# Substitutions in a minibinder against a DUF1797 family protein

The binder covers a surface of its target, a DUF1797 family protein from Planococcaceae, made up of one helix face, the following loop and a strand edge. The second helix of this 78-residue minibinder lies against the target's helix and loop, while its second strand pairs with the target's strand.

Target sequence: MKYNSVMVYLKTMYEYNTVKINQVFTAKDGTSLSVRCLPGTYTFEIDHLATQEVIQNDSLEKTAEYIIDYIASREMSTDS

Starting binder: EEILNVRIPMKPGMSRREMERIARRVVRRAVRIMIRQGKSKKEIRRRYFLYYRYLMRAMKAFSSDPNPPKYLRVQFTV

Predicted structure:
Amino acid sequence: MKYNSVMVYLKTMYEYNTVKINQVFTAKDGTSLSVRCLPGTYTFEIDHLATQEVIQNDSLEKTAEYIIDYIASREMSTDS
Amino acid sequence: EEILNVRIPMKPGMSRREMERIARRVVRRAVRIMIRQGKSKKEIRRRYFLYYRYLMRAMKAFSSDPNPPKYLRVQFTV
Repeated sequence: MKYNSVMVYLKTMYEYNTVKINQVFTAKDGTSLSVRCLPGTYTFEIDHLATQEVIQNDSLEKTAEYIIDYIASREMSTDS
Repeated sequence: EEILNVRIPMKPGMSRREMERIARRVVRRAVRIMIRQGKSKKEIRRRYFLYYRYLMRAMKAFSSDPNPPKYLRVQFTV
């Protein structure tokens, strides 16, 4: 998944943040992030569906980086 | 509130007509929920427009990716 593609999703969620829309990003290990833009703000809420941990970022760029890093960290299953 | 889970199979180069057909079908599901909730016709029309445009934008972004995920996954809290 490319950074620019994630940026398109985040910008779109921001444009339509007057309704509750969550974009789901699924990693190869089956875990997922559910991301929405908080209405009336530039704040993105990232919900880790496997752990129920929730974080917030006020930056499109930081949110995109977080999503990419999360997905990348779970694409590589290193054996011995 | 009710969560509508959307999973749209995606492929590179999907036509605009195909995207429009899919978006209308998905958003009709949201409309049925909003009618059951008793939302006004004006509010249903407003949300229909927003959900429709979001899906069109998202599908266009997916179809432009040379290696897209197989599914667009979205949750509408209706």

All structures and binding effects here are a prediction model's plausible estimates, and none has been measured. Each variant is made from, and compared with, the reference, meaning the best design so far. Residues belong to the binder unless marked as the target's.

## 1. Tyrosine in place of Arg73

Strand residue Arg73 lies against target Val24 and hydrogen-bonds to target Gln23, Val24 and Thr26. If tyrosine replaces it, binding is predicted to stay flat. Of these contacts only the bond to target Thr26 goes, suggesting that the backbone pairing matters more.

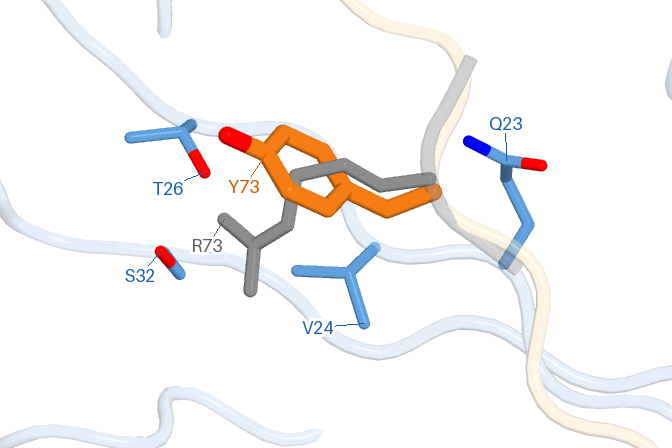
Tyrosine (orange) in place of Arg73 (gray), with target Gln23, Val24, Thr26 and Ser32 (blue). Each close-up shows one of several predicted models, with close polar atoms joined by dashes; a bond that most other predictions lack is treated as absent in the text.

## 2. Alanine in place of Phe62

Phe62, on the second helix, rests against target Tyr9. Taken alone, the alanine variant may well bind more tightly, by prediction, and it becomes the reference. Ala62 only grazes the tyrosine, so added contact does not explain the gain; the larger ring may have crowded this spot.

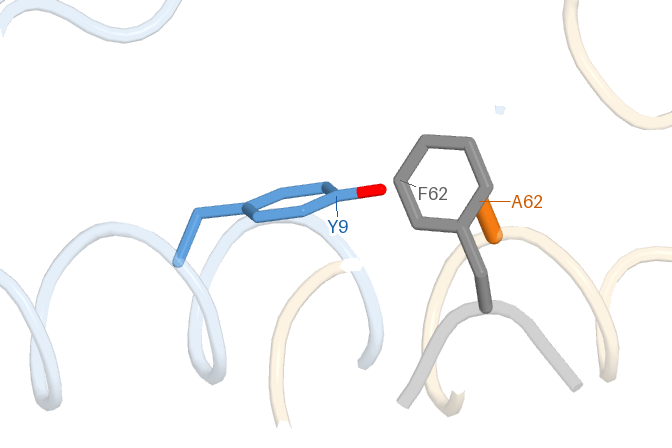
Alanine in place of Phe62, with target Tyr9.

## 3. Glutamine in place of Pro66

Loop residue Pro66 touches target Lys2. The computed verdict on glutamine here is inconsequential. Gln66 makes no lasting contact with the target, which suggests that the proline's contact contributes little.

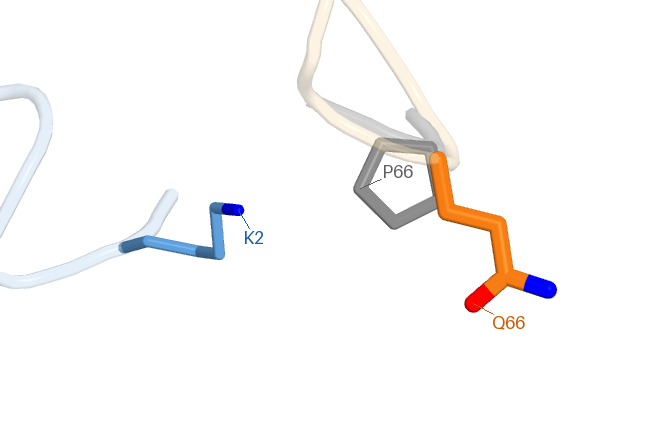
Glutamine in place of Pro66, with target Lys2.

## 4. Asparagine in place of Gln75

Gln75, on the strand, pairs backbone to backbone with target Asn22. In terms of predicted binding, asparagine is neither a gain nor a loss. The hydrogen bond persists, presumably because it does not depend on side-chain length.

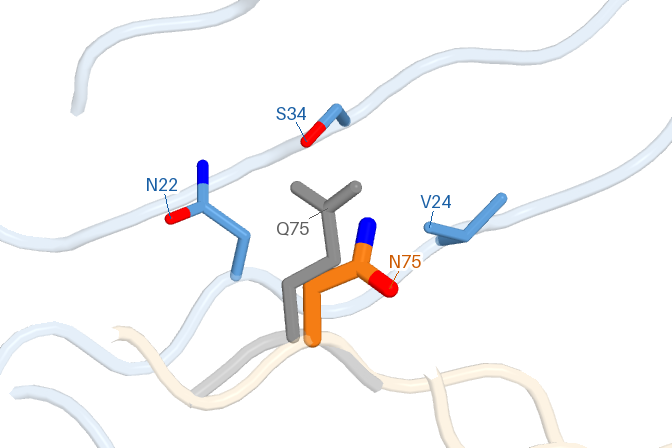
Asparagine in place of Gln75, with target Asn22, Val24 and Ser34.

## 5. Alanine in place of Leu72

Leu72 reaches from the strand to target Tyr9. Modeling suggests that the binder loses affinity with alanine here. Ala72 falls short of the tyrosine and merely brushes target Gln23, probably leaving a gap in the hydrophobic packing.

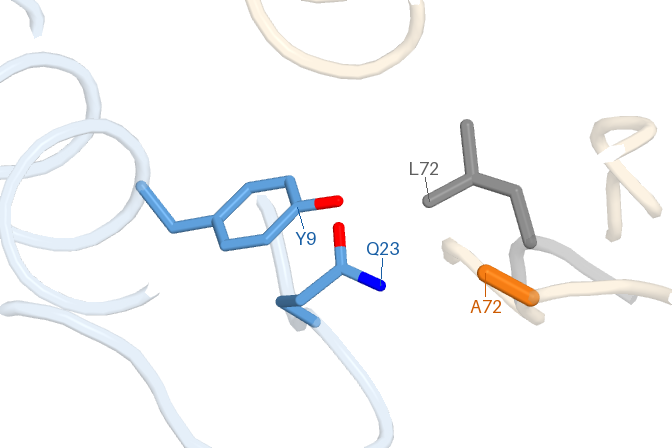
Alanine in place of Leu72, with target Tyr9 and Gln23.

## 6. Phenylalanine in place of Tyr54

Helix residue Tyr54 sits against target Thr12, Met13 and Ile21 and hydrogen-bonds to target Gln23. If phenylalanine replaces it, binding is expected to stay level. The ring keeps all three packing partners, so the hydroxyl and its lost bond appear dispensable.

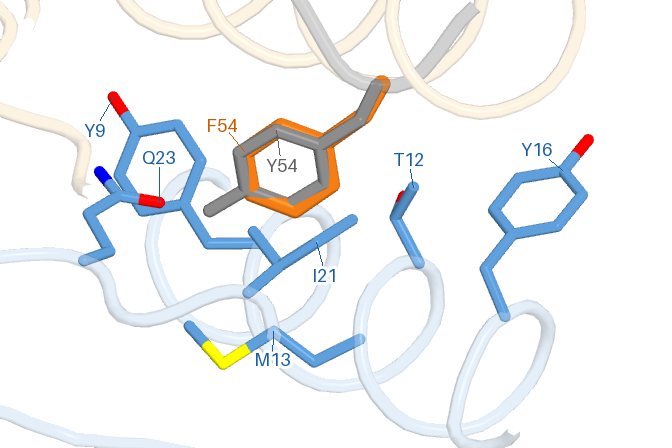
Phenylalanine in place of Tyr54, with target Thr12, Met13, Ile21 and Gln23.

## 7. Tyrosine in place of Arg73, alongside Ala62

In the current reference, Arg73 contacts target Gln23 and Val24 and hydrogen-bonds to target Ser32. The tyrosine variant is predicted to bind about as tightly. It gives up the serine bond but keeps the backbone bonds and the packing against target Val24, which seem to suffice.

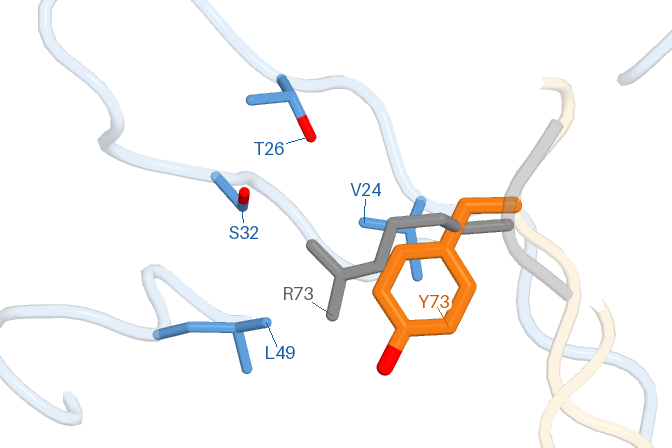
Tyrosine in place of Arg73, with target Val24, Thr26 and Ser32.

## 8. Proline in place of Arg73

Arg73 bonds through its backbone to target Gln23 and Val24. The computed verdict on proline is detrimental. Those bonds persist in the model, and the bond to target Ser32 goes, as it does with tyrosine, so this residue's contacts do not explain the decline. Proline's rigid ring and missing amide hydrogen may suit the strand poorly; Arg47 also leaves target Val19.

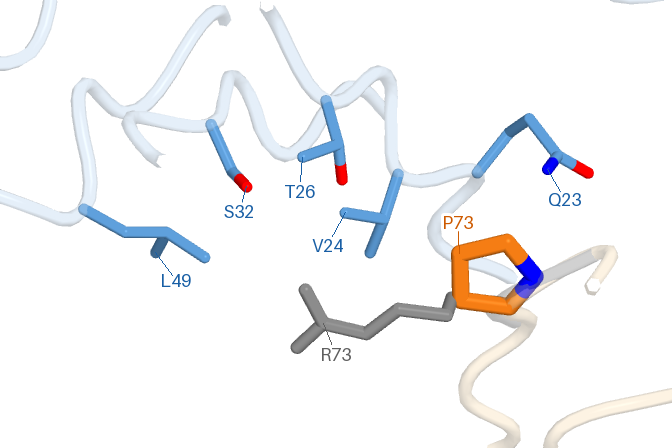
Proline in place of Arg73, with target Gln23, Val24 and Ser32.

## 9. Lysine in place of Arg57

Helix residue Arg57 touches target Thr12 and forms a salt bridge with target Glu15. For predicted binding, lysine is neither a step forward nor a step back. Both contacts remain, so either long, positively charged side chain seems to serve.

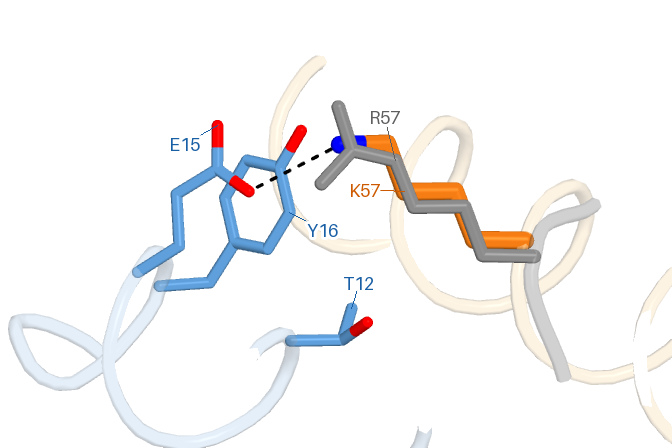
Lysine in place of Arg57, with target Thr12 and Glu15.

## 10. Glutamate in place of Phe76

Phe76, on the strand, presses against target Ile21. Modeling suggests a large loss of affinity with glutamate. Glu76 only skims target Val19 and Lys20, and Arg46, Arg47 and Tyr51 lose contacts with target Thr18, Val19 and Ile21, respectively. Trading a ring for a charge probably disrupts this hydrophobic cluster.

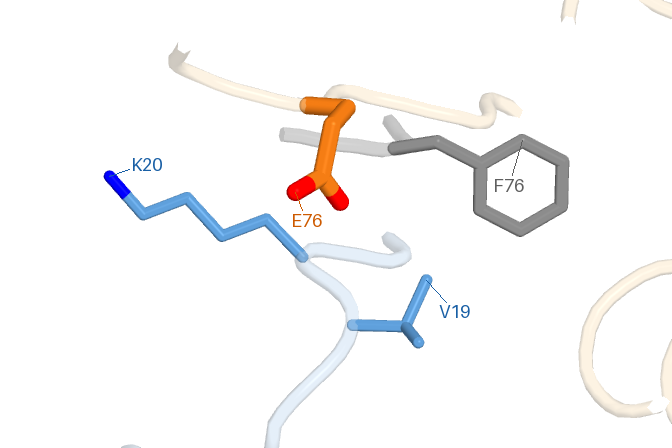
Glutamate in place of Phe76, with target Val19 and Lys20 and the old binder overlaid on the new pose.

## 11. Leucine in place of Tyr54

Tyr54 spans target Thr12, Met13, Ile21 and Gln23. If leucine replaces it, predicted binding falls sharply. Leu54 loses target Met13 and the bond to target Gln23. Since phenylalanine does without that bond, the likelier cause is loss of the aromatic ring's reach and flat surface.

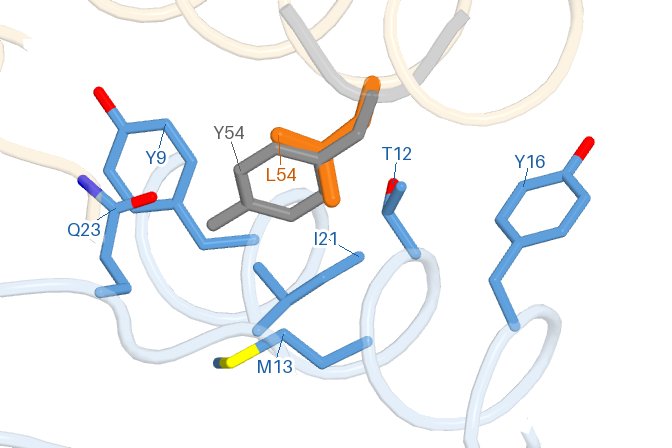
Leucine in place of Tyr54, with target Thr12, Met13, Ile21 and Gln23.

## 12. Histidine in place of Arg73

Arg73 meets target Gln23, Val24 and Ser32. According to the model, the histidine variant may well bind as tightly as the reference. Like tyrosine, it keeps all but the serine contact, suggesting that this position needs no fixed positive charge.

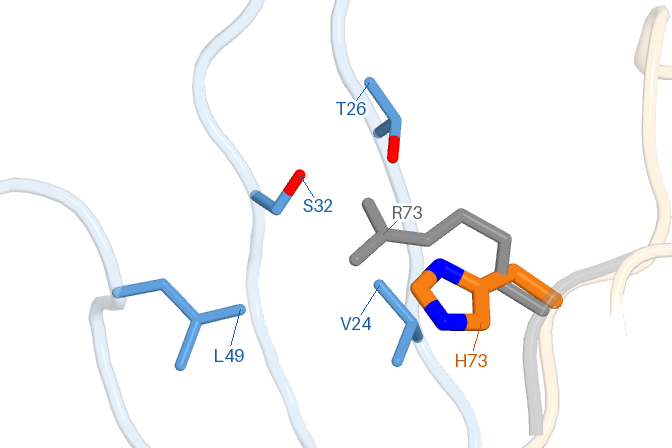
Histidine in place of Arg73, with target Val24, Thr26 and Ser32.

## 13. Threonine in place of Pro66

Pro66 leans on target Lys2. Threonine here is computed to be inconsequential. It hardly reaches the lysine, a further sign that this loop contact carries little weight.

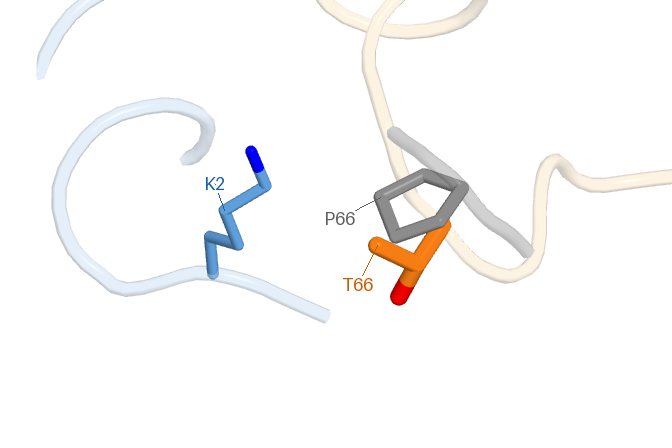
Threonine in place of Pro66, with target Lys2.

## 14. Glutamate in place of Asp65

Loop residue Asp65 makes only glancing contact with target Met1 and Lys2. In terms of predicted binding, glutamate is an improvement, and this variant becomes the reference. Glu65 lies against target Lys2 and hydrogen-bonds to target Ser5, which also gains a bond from the backbone of Ala61. With the charge unchanged, the extra methylene probably supplies the needed reach.

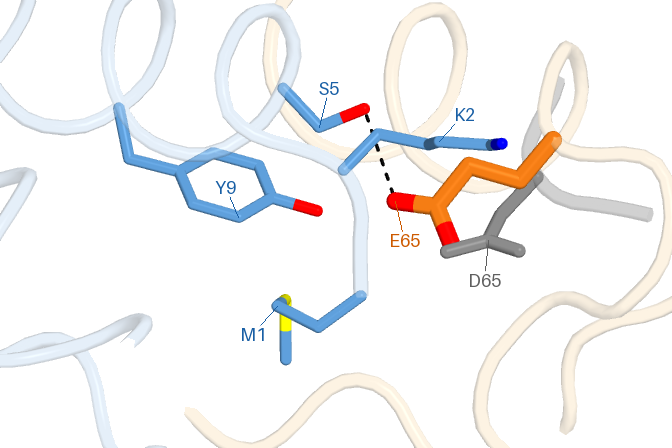
Glutamate in place of Asp65, with target Met1, Lys2 and Ser5.

## 15. Tyrosine in place of Phe76

Phe76 rests on target Ile21. Modeling suggests that the binder retains its affinity with tyrosine. Tyr76 keeps that contact, although Tyr51 loses its own with the isoleucine, so preserving the ring appears to be enough.

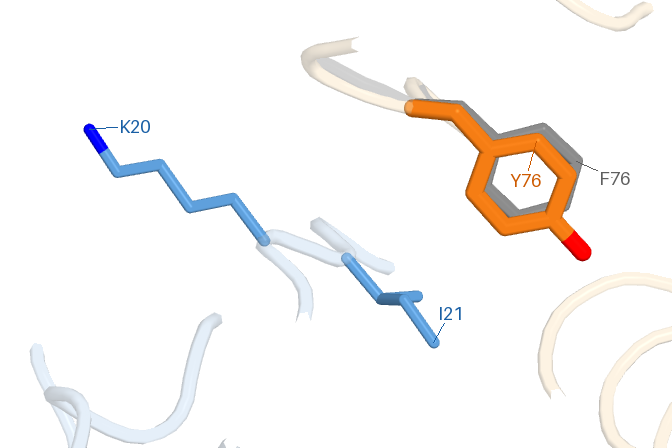
Tyrosine in place of Phe76, with target Lys20 and Ile21.

## 16. Phenylalanine in place of Ala58

Helix residue Ala58 sits against target Tyr9. If phenylalanine replaces it, binding is expected to drop steeply. Phe58 touches target Tyr9, Thr12, Met13 and Gln23, but Arg46, Leu50 and Ala61 lose interactions with target Thr18, Val19 and Ser5, respectively. The ring probably acts as a wedge, disturbing the fit along the helix.

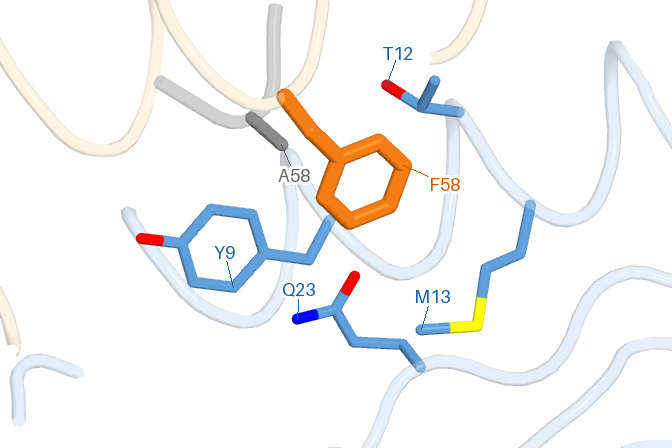
Phenylalanine in place of Ala58, with target Tyr9, Thr12, Met13 and Gln23.

## 17. Isoleucine in place of Leu50

Helix residue Leu50 contacts Tyr16 and Val19 in the target's loop. The isoleucine variant is predicted to bind more tightly and becomes the reference. Ile50 keeps both partners, while Phe49 gains target Tyr16, Tyr54 gains target Tyr9 and Arg47 loses target Val19. Branching nearer the backbone may let the helix settle more snugly.

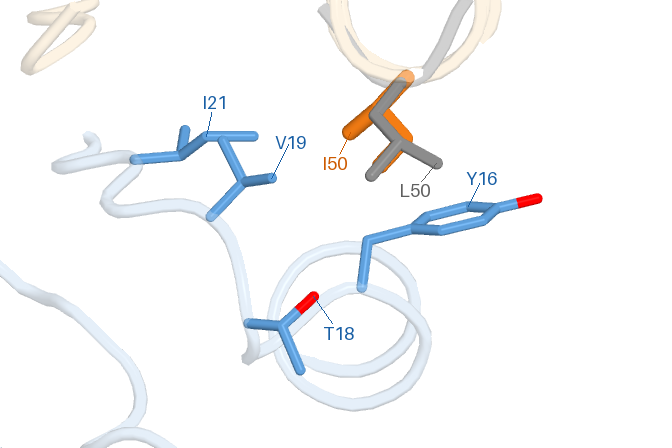
Isoleucine in place of Leu50, with target Tyr16 and Val19.

## 18. Isoleucine in place of Arg46

Helix residue Arg46 hydrogen-bonds to target Thr18. The computed verdict on isoleucine is inconsequential. Ile46 has no consistent contact with the target, so that bond probably adds little.

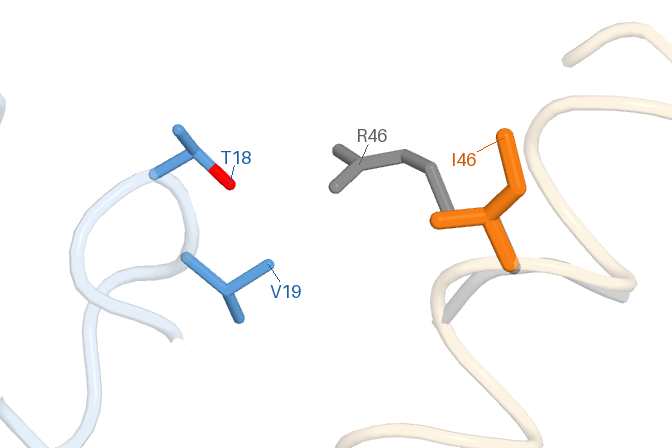
Isoleucine in place of Arg46, with target Thr18 and Val19.

## What this target wants from a binder

The best design carries alanine in place of Phe62, glutamate in place of Asp65 and isoleucine in place of Leu50. It ranks far above the start in predicted binding, and its interface is modeled with confidence.

Final binder: EEILNVRIPMKPGMSRREMERIARRVVRRAVRIMIRQGKSKKEIRRRYFIYYRYLMRAMKAASSEPNPPKYLRVQFTV

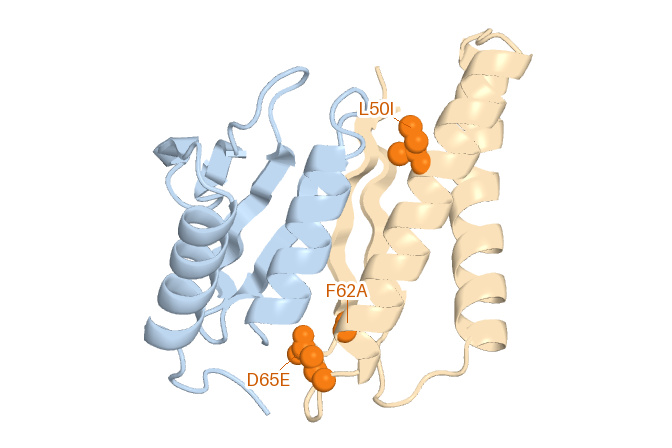
The final complex, with the target pale blue, the binder pale orange and the substituted side chains as orange spheres.

The predictions favor an interface carried by hydrophobic packing. This means tyrosine or phenylalanine at position 54, against target Thr12, Met13 and Ile21, and either ring at 76, against target Ile21. Leucine at 72 reaches target Tyr9, and isoleucine at 50 suits target Tyr16 and Val19. Where the helix passes target Tyr9, at 58 and 62, alanine is favored over phenylalanine. At 65, glutamate is preferred to the shorter aspartate.

Positions 46, 57, 66 and 75 tolerate the substitutions tried, and 73 accepts arginine, tyrosine or histidine. The predictions weigh most heavily against glutamate at 76, leucine at 54 and a bulky ring at 58, and they also disfavor alanine at 72 and proline at 73.